# Changing a three-helix minibinder against AriR, one variant at a time

The target is the two-component-system connector protein AriR from *Pantoea*, and the chain modelled here may be only one domain of it.

Target sequence: MKNNTNDISDEILGLIGRVVTGLLTADNVVTPDRITRALHRLSESTFDSTIRLHCQEIIEQLMKKMH

Starting binder: SSAAIGLALLLIMLAIKISEAKQNGDEEAMDEVEELSEEIDEEIEEVEDELSEETIEKVKEFKSEFMEMFNEYKEAREAAAQ

Every structure and every better-or-worse call below is a computed prediction of interface quality, with no experiment behind it.

## Q23→M + S52→A

Q23 sat near the end of the binder's helix 1 and packed against target V29. S52, in the loop before helix 3, had no steady contact with the target. The running best here was the starting design itself.

Relative to it, Q23→M plus S52→A was predicted to strengthen the association with the target. Both changes were carried forward. M23 still packed on V29, while the backbone of A52 now hydrogen-bonded to target D7. Elsewhere, binder A4 picked up D7 and I8, and binder M69 picked up T25. Methionine is less polar than glutamine, which probably suits a valine neighbor, but the two changes were never separated.

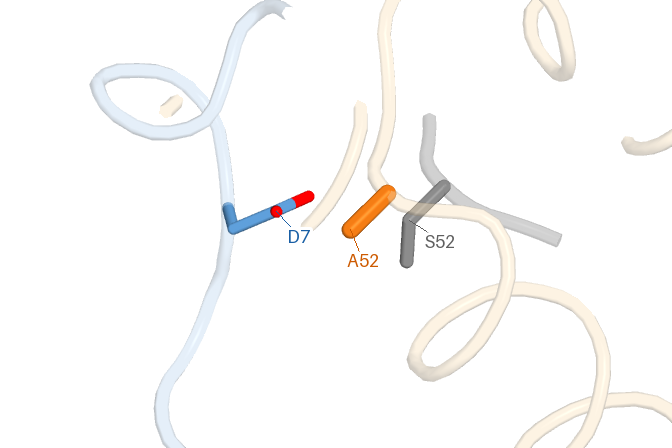
Close-up of binder S52→A, with the old side chain in gray, the new one in orange and target D7 in blue. These views use one predicted model apiece and draw its polar contacts as dashes; the text goes by what most predictions agree on, which may be fewer bonds.

## I5→V + K22→R + F62→H

Two of these sat in helix 1. I5 packed on target E57 and I58, and the side chain of K22 hydrogen-bonded to the backbone of L24 and formed a salt bridge with D27. F62, in helix 3, packed on L13, G14 and G17.

Looked at all three together. Predicted call: enhances binding, so the trio joined the running best. V5 touched H54 as well as E57 and I58. R22 kept both polar contacts and added packing on L24. H62 gave up G14 but hydrogen-bonded through its side chain to the backbone of L13. A likely reason is that histidine and arginine can pair polar contacts with packing, though no single change can take the credit.

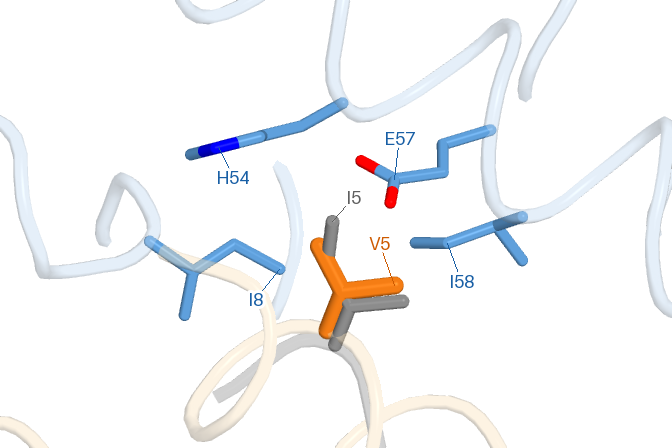
Close-up of binder I5→V with target I8, H54, E57 and I58.

## R22→Q

This variant changed only the new arginine in helix 1, which held the backbone of target L24, packed on that same leucine and paired with the acidic D27.

The binder bearing R22→Q was predicted to stick to the target worse than the running best, so R22 stayed. Q22 kept only a faint touch on L24. Glutamine carries no charge, so losing the salt bridge to D27 is the probable cause.

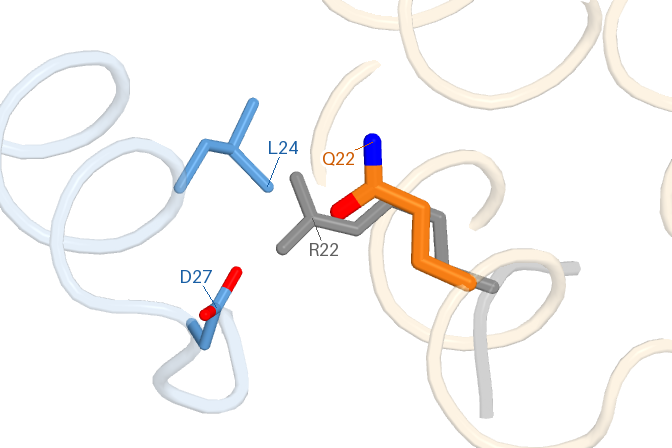
Close-up of binder R22→Q with target L24 and D27.

## L9→M + S19→Q

Both residues were in helix 1. L9 packed on target Q61 and L62. S19 packed on V30 and used its side chain to hydrogen-bond to that residue's backbone.

Variant L9→M + S19→Q on the binder; predicted affinity fell sharply relative to the running best, and neither change was kept. The model did not settle on a pose clear enough to read contacts from. Glutamine is much larger than serine, so crowding near V30 is possible, but the pair leaves the blame unassigned.

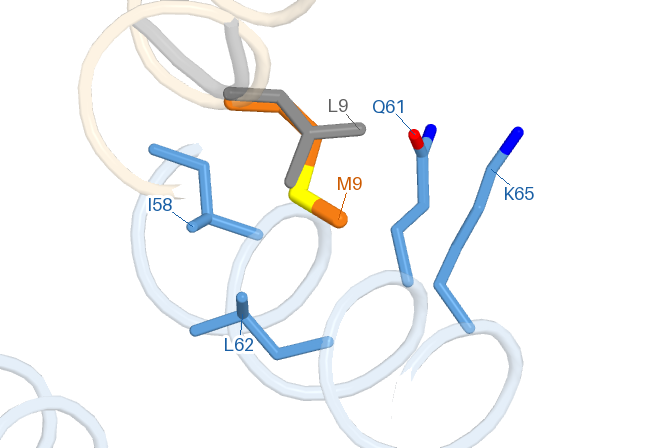
Close-up of binder L9→M with target I58, Q61, L62 and K65.

## I16→W

I16, further along helix 1, packed on target V30 and P32.

With I16→W in place, the binder was predicted to bind the target far more loosely, and I16 was retained. W16 packed on P32 and M66 but no longer on V30, and binder V5 lost H54. As this was a single change, the drop belongs to it. Tryptophan is probably too bulky for this spot.

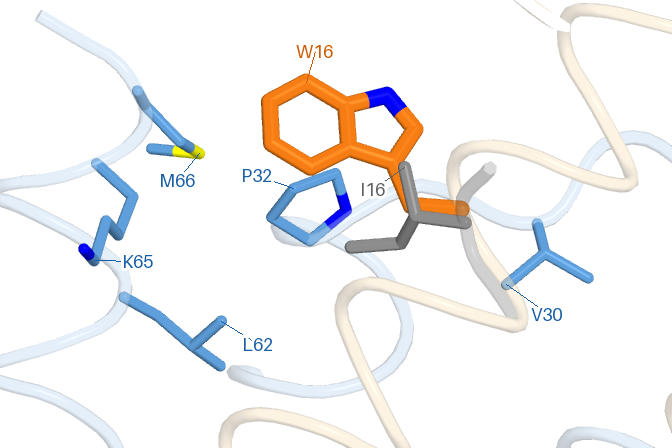
Close-up of binder I16→W with target V30, P32, L62, K65 and M66.

## A4→V + V5→M + F66→L

A4 and V5 opened helix 1, with A4 on target D7 and I8 and V5 on H54, E57 and I58. F66, in helix 3, packed on G17, V20 and T21.

Relative to the running best, the trio was predicted to weaken the association with the target by a wide margin, and none of it was kept. V4 moved to S9 and L13, M5 touched I58 and Q61, and L66 held V20 and T21 but not G17. Binder I16 gained T31 and I35, while M13 lost K65 and H62 lost its packing on L13. Leucine lacks phenylalanine's aromatic ring, which may have mattered, but the three changes can't be told apart.

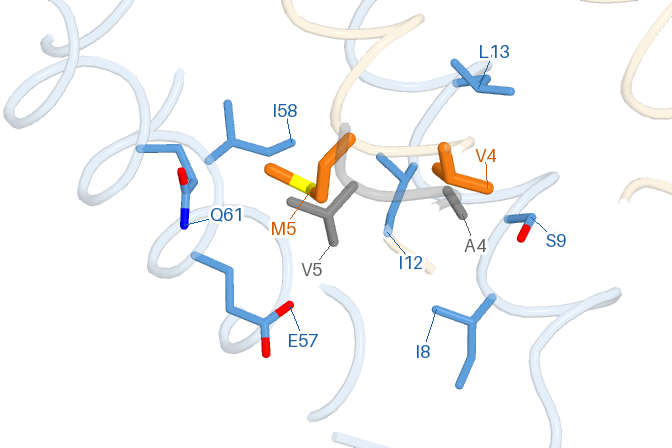
Close-up of binder V5→M and A4→V with target I8, S9, I12, L13, E57, I58 and Q61.

## S2→T + R22→Q

S2, in the loop ahead of helix 1, only brushed target E57. R22 again held L24 and D27.

Looked at this pair. Predicted call: reduces binding, so the running best was unchanged. T2 had no steady contact, Q22 made only a slight one with L24, and binder H62 lost G17. R22→Q had already scored worse alone, so the missing charge probably explains much of this result too. What S2→T added is unclear.

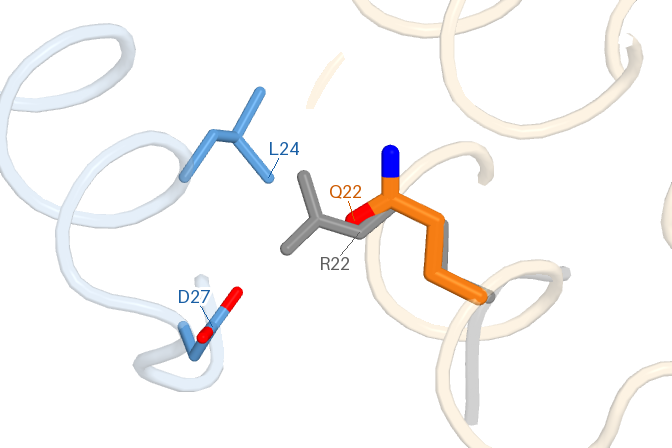
Close-up of binder R22→Q, from the variant that also carried S2→T, with target L24 and D27.

## A8→L

A8, on helix 1, lay lightly against target I8, L13, I16 and I58.

The binder bearing A8→L was predicted to stick to the target much worse than the running best, and A8 stayed. On paper the contacts looked fuller: L8 packed on I8, I12, I16 and I58, and binder K58 packed on L13. The one listed loss was binder I16's packing on V30. The contacts alone don't explain so large a drop, though leucine's extra size may have crowded a close-fitting position.

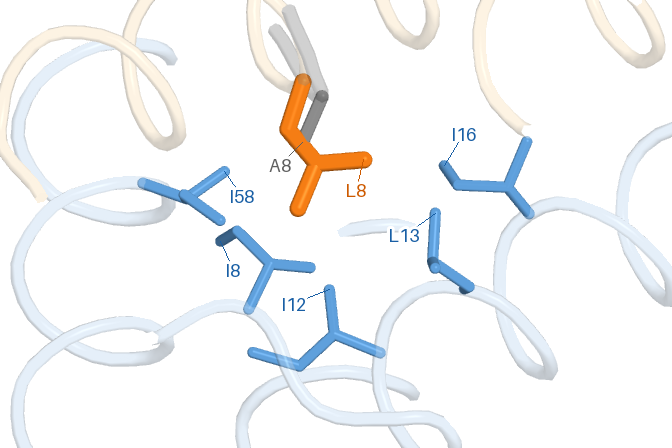
Close-up of binder A8→L with target I8, I12, L13, I16 and I58.

## S1→P + A8→G + A15→R

S1, at the binder's first position, grazed target H54. A8 made its light contacts with I8, L13, I16 and I58, and A15, in mid-helix 1, packed on V20.

Variant S1→P + A8→G + A15→R on the binder; predicted affinity was far below the running best, and all three changes were dropped. No reliable new contacts could be read. A large, charged arginine is probably a poor partner for V20, but the other two changes may have contributed.

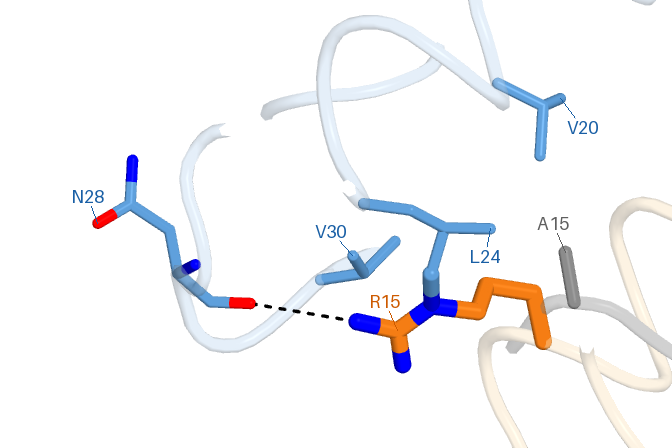
Close-up of binder A15→R with target V20, L24, N28 and V30.

## L9→K + I18→M

L9 packed on target Q61 and L62, and I18, also in helix 1, packed on L24.

With L9→K + I18→M in place, the binder was predicted to bind the target far more loosely, so both original residues stayed. The predicted interface was too uncertain to interpret. Lysine's charge probably sits badly against L62, though I18→M can't be excluded as a cause.

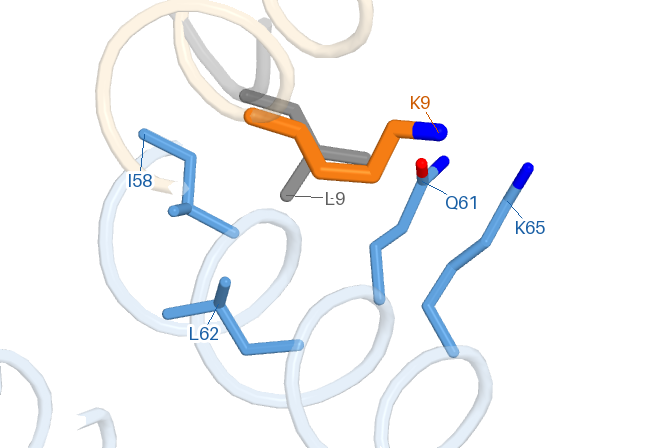
Close-up of binder L9→K with target I58, Q61, L62 and K65.

## A15→W + S19→V + L51→R

A15 packed on target V20. S19 packed on V30 and held its backbone. L51, in the loop before helix 3, lightly met N6 and D7.

Relative to the running best, this trio was predicted to weaken the association with the target severely, and it was rejected. Again there was no dependable pose to compare. Valine can't make serine's side-chain hydrogen bond, and tryptophan is far larger than alanine; either could be at fault.

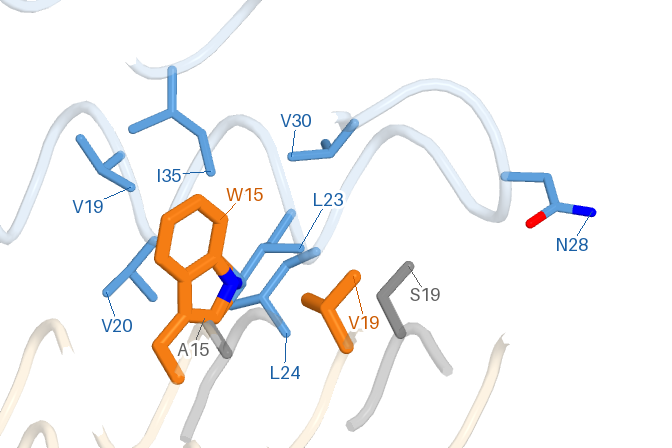
Close-up of binder A15→W and S19→V with target V19, V20, L23, L24, N28, V30 and I35.

## L9→N + M13→K

L9 packed on target Q61 and L62. M13, one turn further along helix 1, packed on K65.

Looked at this pair. Predicted call: does next to nothing to binding, so the running best kept L9 and M13. N9 packed on Q61 and hydrogen-bonded to it but lost L62, while K13 placed a positive charge close to the positive K65. The new hydrogen bond may have offset those costs.

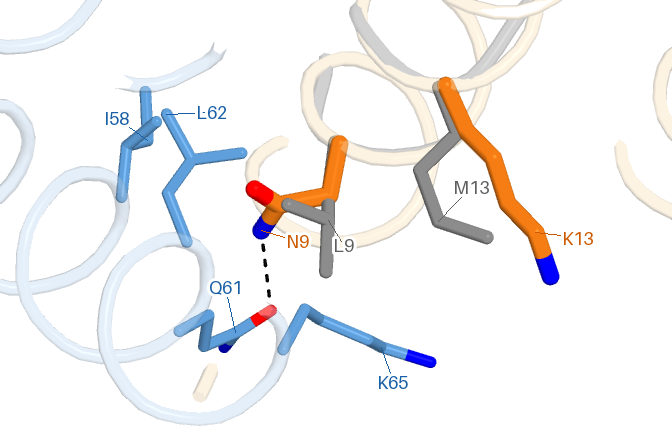
Close-up of binder L9→N and M13→K with target I58, Q61, L62 and K65.

## I12→F + R22→F + V59→R

I12, in helix 1, packed on target I16, I35 and L62. R22 held L24 and D27, and V59, in helix 3, packed on L13.

The binder bearing all three was predicted to stick to the target much worse than the running best, and none was kept. The contacts could not be modelled with confidence. Phenylalanine can't form a salt bridge with D27, which probably hurt, but the other two changes remain possible causes.

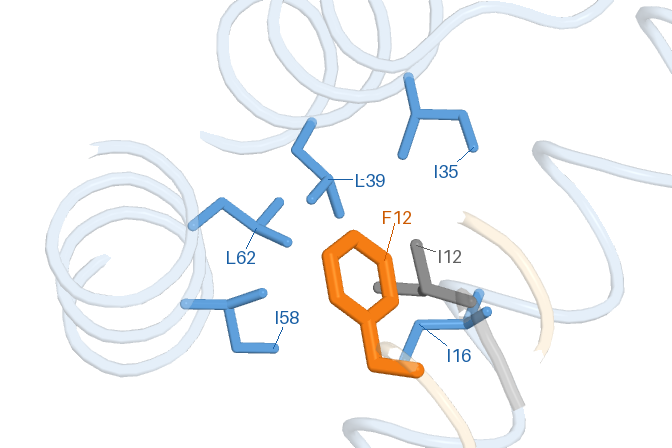
Close-up of binder I12→F with target I16, I35, L39, I58 and L62.

## L11→F + I16→E

L11, in helix 1, had only a slight contact with target L13. I16 packed on V30 and P32.

Variant L11→F + I16→E on the binder; predicted affinity dropped heavily relative to the running best, which stayed as it was. No trustworthy contacts emerged. A negative charge facing V30 and P32 is the likelier problem, though L11→F was not tested alone.

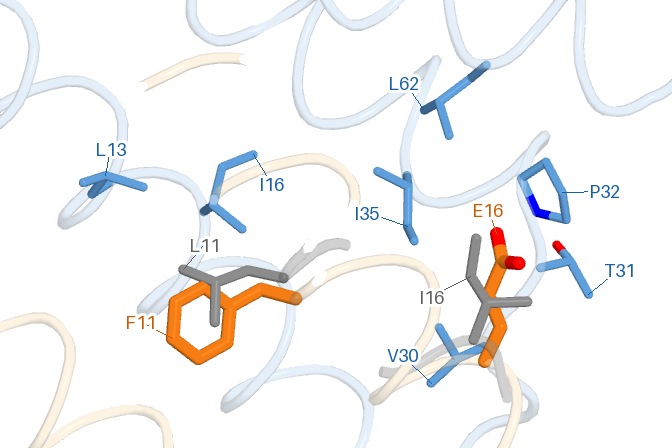
Close-up of binder I16→E and L11→F with target L13, I16, V30, T31, P32, I35 and L62.

## F66→W

F66, in helix 3, packed on target G17, V20 and T21.

With F66→W in place, the binder was predicted to bind the target more tightly, and W66 was carried forward. It packed on V20 and L24 and hydrogen-bonded to T21. Binder L9 also gained I58, while I18 lost L24, H62 lost its packing on L13 and M69 lost T25. Tryptophan keeps an aromatic ring and adds a polar group, which probably outweighed those losses.

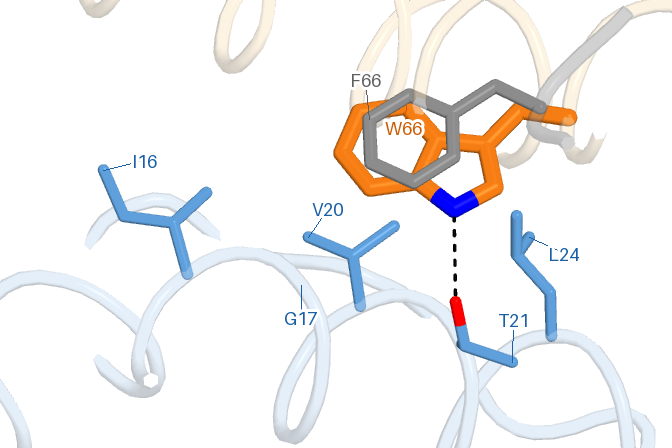
Close-up of binder F66→W with target I16, G17, V20, T21 and L24.

## I12→V

I12 packed on target I16, I35 and L62.

Relative to the running best, I12→V was predicted to leave the association with the target about the same, so I12 stayed. V12 met the same three residues, although binder L9 lost I58. Valine is only slightly smaller and equally nonpolar, which probably explains the small effect.

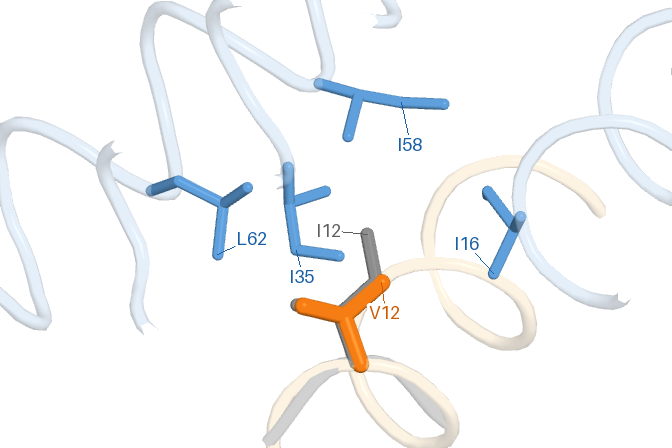
Close-up of binder I12→V with target I16, I35, I58 and L62.

## A4→S + I12→V + E65→Q

A4 packed on target D7 and I8 and shared a backbone-to-backbone hydrogen bond with N6. I12 packed on I16, I35 and L62, and E65, in helix 3, just reached T21.

Looked at this trio. Predicted call: does little or nothing to binding, and the running best was unchanged. S4 kept its packing and hydrogen-bonded through its side chain to the backbone of I8. Binder S1 now shared a backbone hydrogen bond with N6. V12 and Q65 kept their predecessors' contacts, and L9 swapped I58 for K65. These look like modest exchanges that roughly balanced.

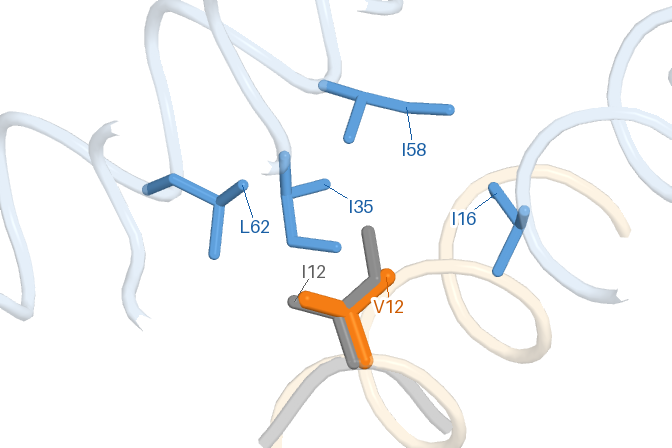
Close-up of binder I12→V, from the variant that also carried A4→S and E65→Q, with target I16, I35, I58 and L62.

## S19→A + K58→F

S19 packed on target V30 and held its backbone. K58, in helix 3, packed on L13.

The binder bearing S19→A + K58→F was predicted to stick to the target far worse than the running best, so both originals stayed. The new interface could not be read reliably. Alanine has no side-chain hydroxyl to replace serine's hydrogen bond, a plausible cause, but K58→F was changed at the same time.

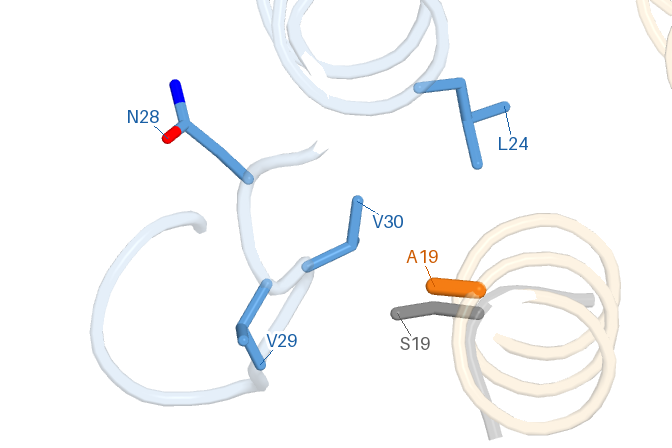
Close-up of binder S19→A with target L24, N28, V29 and V30.

## The overall best

The best design was the F66→W variant, which also carried Q23→M, S52→A, I5→V, K22→R and F62→H. It was predicted to be far better than the starting binder.

Final binder: SSAAVGLALLLIMLAIKISEARMNGDEEAMDEVEELSEEIDEEIEEVEDELAEETIEKVKEHKSEWMEMFNEYKEAREAAAQ

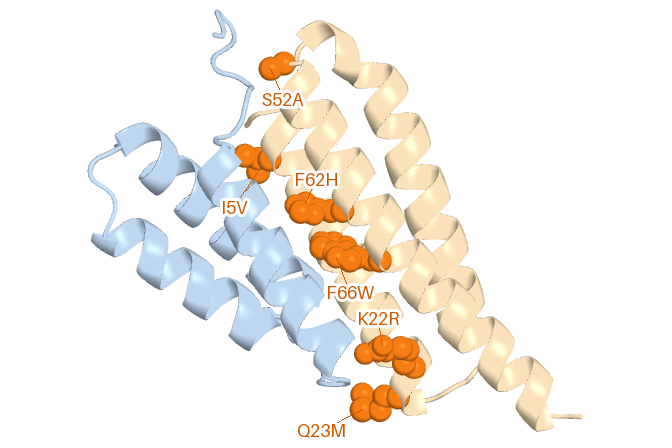
The whole final complex, with the target in pale blue, the binder in pale orange and the side chains that differ from the start as orange spheres.

## What this target wants from a binder

The predictions favor a nonpolar face on helix 1, with compact side chains. Binder I12 sits against target I16, I35 and L62, where valine serves about as well. Binder I16 meets V30, T31, P32 and M66; tryptophan there was much worse alone, and glutamate did badly alongside another change. A8 should stay small, since leucine alone was heavily penalized. A15, against V20, probably should too, though its larger replacements were only tried in groups.

Polar anchors matter at the far end of that helix. Position 22 wants a positive charge for D27 and a side chain that can reach the backbone of L24: glutamine was worse alone. Serine at 19 holds the backbone of V30, and every variant that replaced it fell far behind, always with other changes present.

On helix 3, position 66 favors tryptophan, which packs on V20 and L24 and hydrogen-bonds to T21. Histidine at 62, holding the backbone of L13, came in with a favorable group, as did valine at 5, methionine at 23 and alanine at 52, so their separate worth is unproven.

Position 9 is less clear. Leucine is the safe choice, asparagine was tolerated alongside M13→K, and methionine and lysine appeared only in pairs that did poorly. Overall, the predictions advise against adding bulk to the tight parts of helix 1, placing charge against nonpolar target residues, or giving up the polar contacts to D27 and the backbones of L24 and V30.